Side chains at a nanobody interface with thioredoxin

The target is a thioredoxin from Bacteroidales, one of a family of small proteins that reduce disulfide bonds. Its site consists mostly of loops around the active-site cysteines, bordered by helix and strand residues.

Target sequence: MENLTDIIKGSQLTLVDFYATWCGPCKMMHPVLEQLKKELGDSIRVIKVDIDKNESTAMQMRIQSVPTLMLFQSGEMKWRQSGAMSLADLKATIAKYQ

Starting nanobody: QVQLVESGGALVQPGGSLRLSCAASGFTSAIRFERWYRQAPGKEREWVAGIRVSTGATSYEDSVEGRFTISRDDARNTVYLQMNSLKPEDTAVYYCAALLYLDPRKVQFYWGQGTQVTVSS

Predicted starting complex, target first:
Amino acid sequence: MENLTDIIKGSQLTLVDFYATWCGPCKMMHPVLEQLKKELGDSIRVIKVDIDKNESTAMQMRIQSVPTLMLFQSGEMKWRQSGAMSLADLKATIAKYQ
Amino acid sequence: QVQLVESGGALVQPGGSLRLSCAASGFTSAIRFERWYRQAPGKEREWVAGIRVSTGATSYEDSVEGRFTISRDDARNTVYLQMNSLKPEDTAVYYCAALLYLDPRKVQFYWGQGTQVTVSS
Repeated sequence: MENLTDIIKGSQLTLVDFYATWCGPCKMMHPVLEQLKKELGDSIRVIKVDIDKNESTAMQMRIQSVPTLMLFQSGEMKWRQSGAMSLADLKATIAKYQ
Repeated sequence: QVQLVESGGALVQPGGSLRLSCAASGFTSAIRFERWYRQAPGKEREWVAGIRVSTGATSYEDSVEGRFTISRDDARNTVYLQMNSLKPEDTAVYYCAALLYLDPRKVQFYWGQGTQVTVSS
């Protein structure tokens, strides 16, 4: 995986999904994120980070639950939420920063 | 909230044995899984072993299977890691973690502060 720090510095709005393979609620987010990317296209970048394979990054970001969703633009975290959420709620959140 | 305190880390010779403890306090009835991780100098923290609280089912990283044993004392809210046939490669800070399923939309977890294990002659 690319260095997350470098990825989030871009001006493109980036949604980061911190997940774990043993996490049931994380699996529910897979189709939600697929549909989100399909609908928003190039206006959003979606990155998935496995916390077991990226433990130092997960600790740096203070991830204490999965899934955790973060929205970044130009190196700044704009929003963060713990727990699975619906496509509708996620789209409404993203709209605030577009 | 859950607090985890590891203990038992020490300096041991190659081939030796050591038993680590992780005492949990706070809202411990919600804990569903407990795991041991380790972090060697300059390396990322890696999973070592895990136990499902309700069944006692265990799992291990390939490099420690057969040498390490995770177990749990329910009465004391304490999980153990028995480490046998220790090698210099096992040198690390060892962390325990507790996984909680309080909200169906997420899995929450807590870390201890770690205990140092050094395997050296």

Every structure and effect on binding here comes from computation, not experiment. Numbering runs sequentially along each chain and follows no antibody scheme. Each step mutates the template, the best binder so far, and only an improvement replaces it. At the start, the binder engages the target mainly through CDR3.

Step 1 combines Y101→L and V107→G in CDR3. Y101 has no steady contact, while V107 lies against target W22 and C23 and shares a backbone hydrogen bond with V66. The pair is predicted to destabilize the complex. L101 reaches target P25, and G107 keeps the hydrogen bond but loses the packing. That loss of nonpolar contact may be the cost, though neither mutation is tested alone.

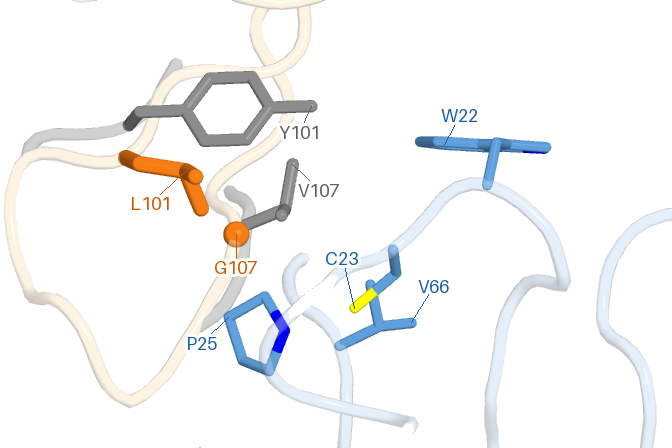
Y101→L and V107→G, with old side chains gray, new ones orange, and target W22, C23, P25 and V66 blue. The close-ups each come from a single predicted structure, whose polar contacts are dashed; some don't hold up in repeat predictions, and the text doesn't count them.

Step 2 makes R52→I in CDR2, where the arginine has no steady target partner. The model reports impaired binding. Isoleucine finds no partner either, and although contacts shift elsewhere, they do not clearly explain the result.

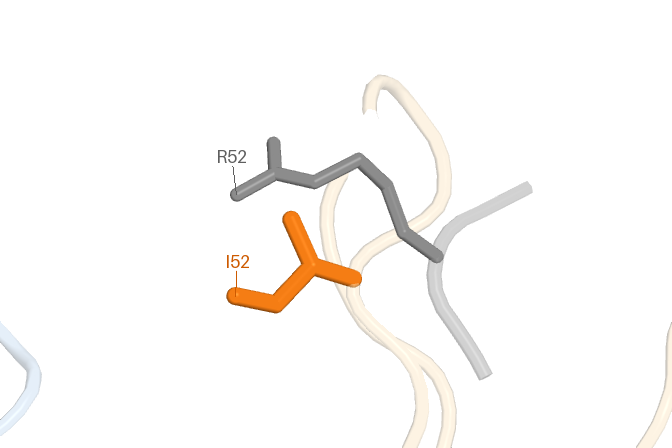
R52→I, with no target residue near enough to draw.

Step 3 makes P104→F in CDR3, where proline only grazes target P25. The swap is expected to leave a weaker binder. Phenylalanine merely brushes target P25 and M28, so it may give up proline's rigidity for little return.

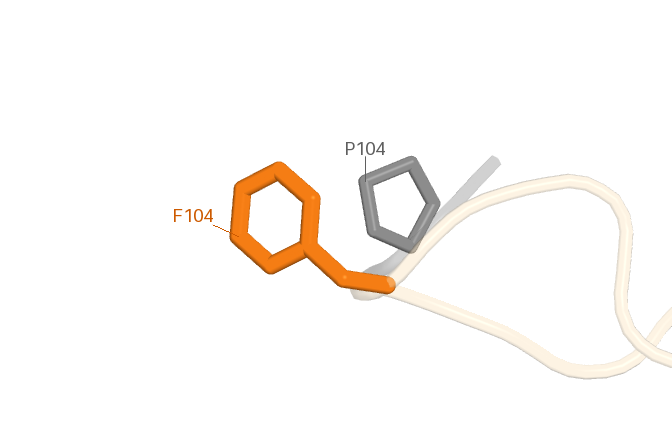
P104→F, with no target residue within drawing range.

Step 4 makes K106→P at a CDR3 lysine resting on target S82 and G83. The predicted outcome is a greatly destabilized complex, with no reliable pose. Proline restricts the backbone and may distort a stretch in which both neighbors hydrogen-bond to the target.

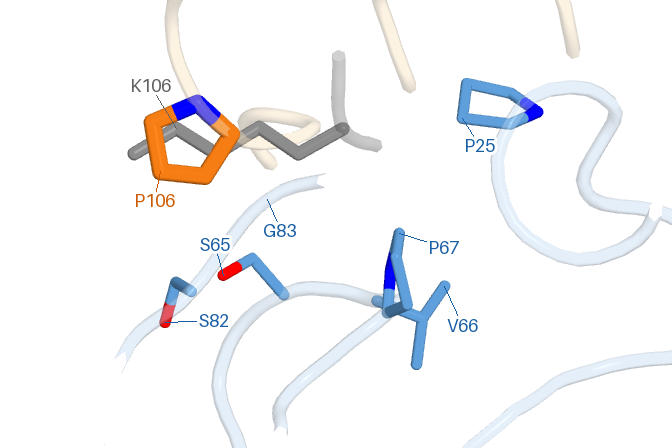
K106→P near target S65, P67, S82 and G83.

Step 5 makes V107→A, shortening the side chain that meets target W22 and C23. The model reports severely impaired binding and cannot place the binder with confidence. Alanine is probably too small to cover this nonpolar patch, which also fits the glycine result.

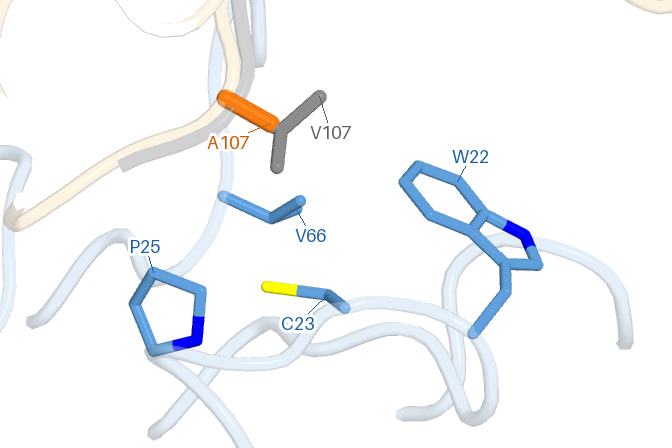
V107→A near target W22, C23, P25 and V66.

Step 6 makes F109→S in CDR3. The phenylalanine touches target I51 and I63 through V66, and its backbone hydrogen-bonds to Q64. Swapping in serine is expected to leave a far weaker binder. No dependable structure emerges, but a small polar group plausibly covers this partly hydrophobic surface poorly.

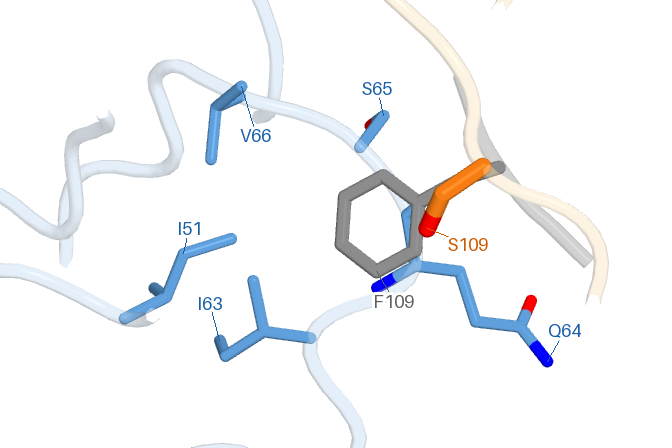
F109→S near target I51 and I63 through V66.

Step 7 pairs V107→I with F109→Y, at the positions facing target W22 and I51 respectively. Together they are predicted to destabilize the complex greatly, and the pose is uncertain. Either the extra carbon or the added hydroxyl may be hard to accommodate, since even conservative mutations need room.

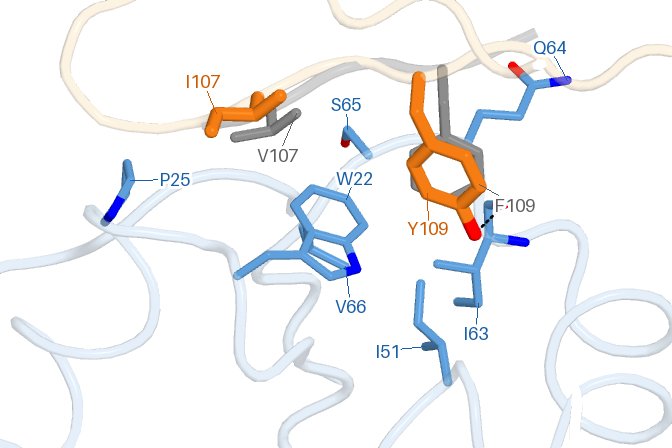
V107→I and F109→Y near target W22, I51, Q64 and V66.

Step 8 combines P104→L and R105→K. P104 skims target P25, while R105 contacts target G83 and A84 and bonds to the latter backbone to backbone. The model reports impaired binding, with no trustworthy pose. Lysine keeps the charge, so the cause may be a looser loop or the loss of arginine's guanidinium group.

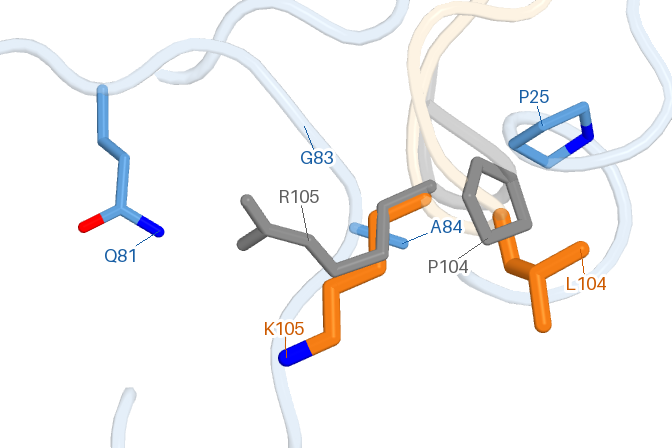
P104→L and R105→K near target P25, Q81, G83 and A84.

Step 9 makes L99→F and F109→L in CDR3. L99 touches target W22, and F109 spans target I51 and I63 through V66. The exchange is expected to give a far stronger binder, and it becomes the template. F99 reaches both W22 and I51 of the target, while L109 keeps its packing and backbone bond at Q64. Binder R35 also gains a salt bridge to target D52. An aromatic ring may fit better at 99, with leucine making room, but the credit belongs to the pair.

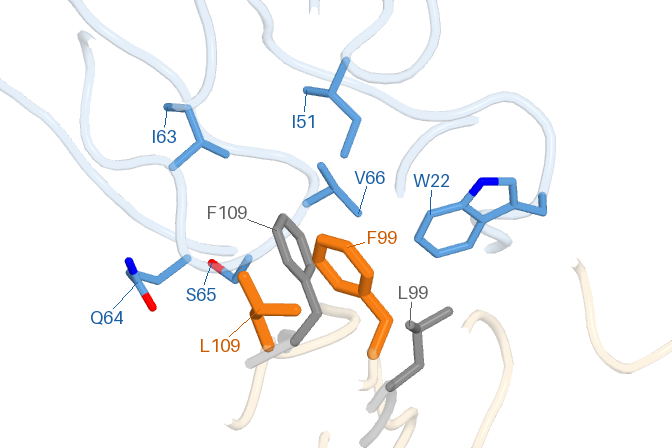
L99→F and F109→L near target W22, I51, Q64 and S65.

Step 10 combines F99→V and P104→W. F99 sits against target W22 and I51, and P104 lies at the edge of target P25. The predicted outcome is a much less stable complex. V99 keeps only the W22 contact, while W104 meets target M28. Valine seems too short to bridge the patch, although replacing the proline may also hurt.

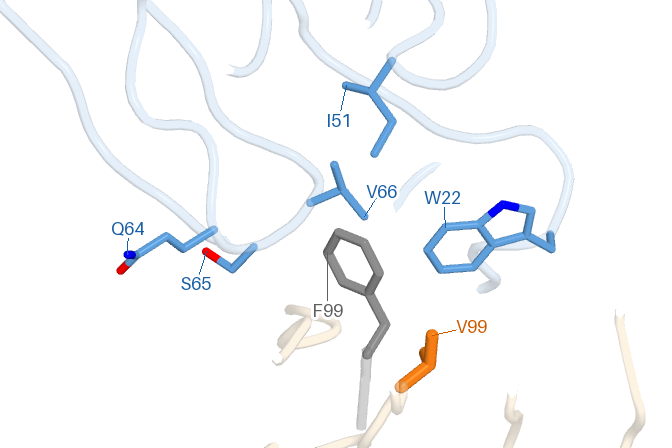
F99→V near target W22, I51 and S65.

Step 11 makes F33→S in CDR1 and R105→G in CDR3. F33 leans on target W22, and R105 on target G83 and A84. The model reports improved binding, so both mutations enter the template. S33 still touches target W22, G105 retains only the backbone bond, and binder R52 gains a salt bridge to target D52. A smaller residue at 33 may let that arginine approach.

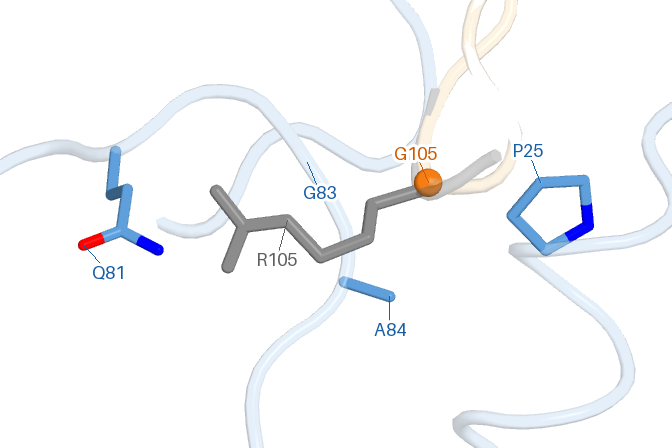
R105→G near target P25, Q81, G83 and A84.

Step 12 makes G105→R, where glycine holds target A84 by its backbone alone. Restoring arginine is expected to give a stronger binder, which becomes the template. R105 keeps that bond and adds another to the A84 backbone, the likely source of the gain. This design differs from that of step 9 only by F33→S, so the serine accounts for the predicted improvement between them.

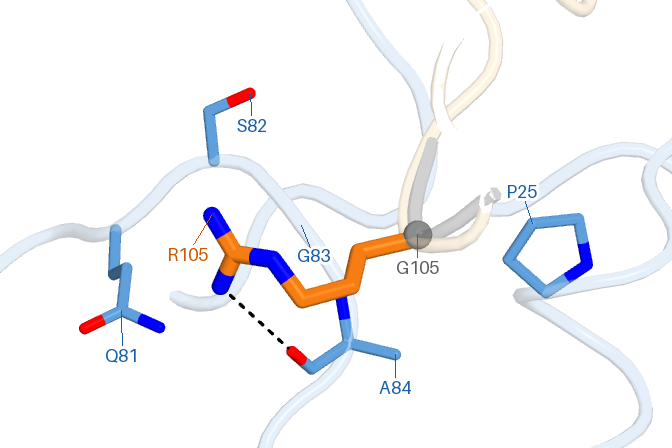
G105→R near target Q81, S82, G83 and A84.

Step 13 combines F99→I and Y101→W. In this template F99 contacts target W22, I51 and S65, and Y101 rests on target P25. The pair is predicted to destabilize the complex greatly. The pose shifts, with W101 still on P25 but I99 reaching only W22, and binder R32 and S33 lose their hold on that tryptophan. The missing ring at 99 is a plausible cause, though bulk at 101 may contribute.

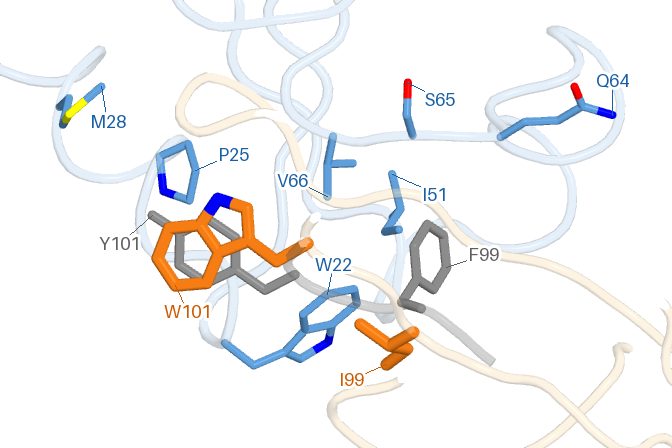
F99→I and Y101→W near target W22, P25, I51 and S65.

Step 14 makes Y101→A and V107→P, changing the residues against target P25 and against target W22 and C23. The model reports sharply impaired binding. A101 has no steady contact, whereas P107 keeps valine's contacts and also presses on target V66. Uncovering P25, constraining the backbone, or losing the salt bridge from binder R35 to target E55 could each play a part.

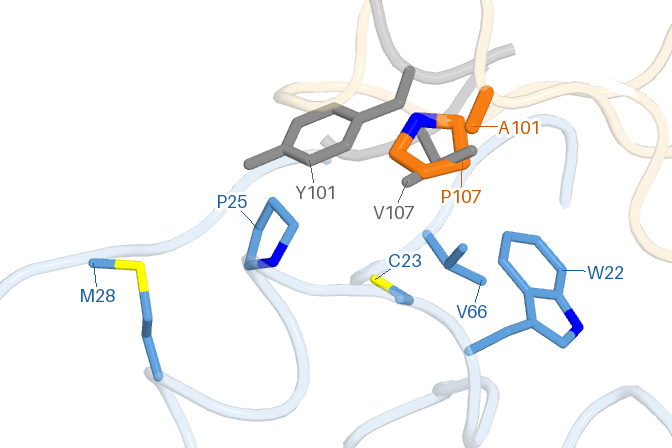
Y101→A and V107→P near target W22, C23, P25 and V66.

Step 15 combines R105→G and K106→R. R105 hydrogen-bonds to target A84, and K106 runs along target S65, S82 and G83. The swaps are expected to leave a weaker binder. G105 loses the side-chain hydrogen bond, and R106 no longer touches S65. Step 12 suggests that glycine could explain the decline by itself, so the effect of R106 stays unresolved.

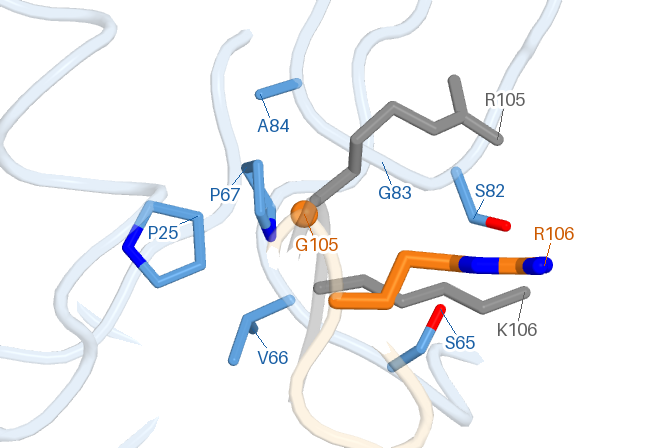
R105→G and K106→R near target S65, S82, G83 and A84.

Step 16 makes F99→L and L109→F. F99 bridges target W22, I51 and S65, while L109 sits at target Q64. The predicted outcome is a greatly destabilized complex. F109 spreads across a broad patch, but L99 reaches only W22 and the pose shifts. Binder R32 and S33 leave target W22, and binder R35 loses its salt bridge to target D52. Broad contact at one position apparently can come at the expense of the fit elsewhere.

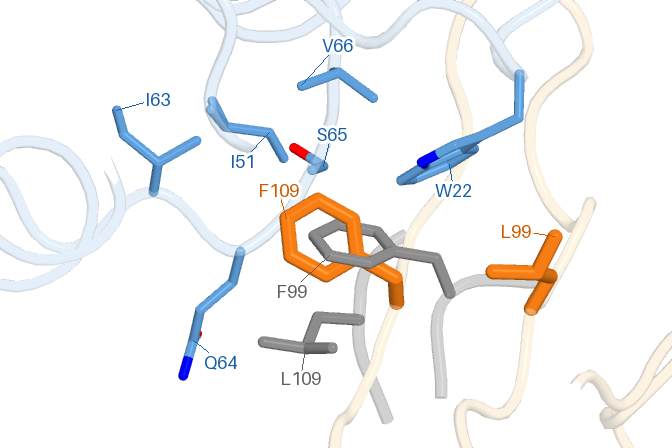
F99→L and L109→F near target W22, I51, I63 and Q64.

The highest-ranked variant is that of step 12, which carries F33→S, L99→F and F109→L. It is predicted to bind far better than the start, and its interface is modelled with confidence.

Final nanobody: QVQLVESGGALVQPGGSLRLSCAASGFTSAIRSERWYRQAPGKEREWVAGIRVSTGATSYEDSVEGRFTISRDDARNTVYLQMNSLKPEDTAVYYCAAFLYLDPRKVQLYWGQGTQVTVSS

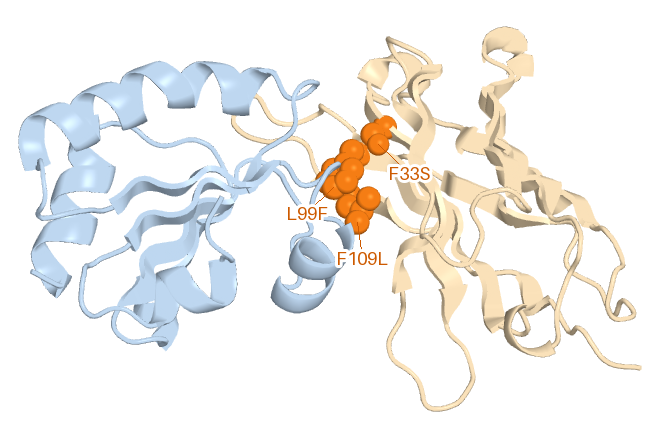
The whole final complex, with the target pale blue, the binder pale orange, and side chains that differ from the start as orange spheres.

The predictions favor a binder whose CDR3 backbone hydrogen-bonds to target A84, V66 and Q64 through positions 105, 107 and 109. Along that stretch they favor arginine at 105 for its extra hydrogen bond, lysine at 106, and valine at 107 against target W22 and C23. They prefer phenylalanine at 99, spanning target W22 and I51, together with leucine at 109. Around this core, the favored binder has a small serine at 33, Y101 on target P25, and arginines at 35 and 52 facing the acidic patch of target D52 and E55.

The predictions argue against proline at 106, a shortened side chain at 107, serine at 109 and isoleucine at 52. Every variant that puts a bulkier residue at 104 or trades F99 for an aliphatic side chain also ranks lower, though most of that evidence comes from paired mutations.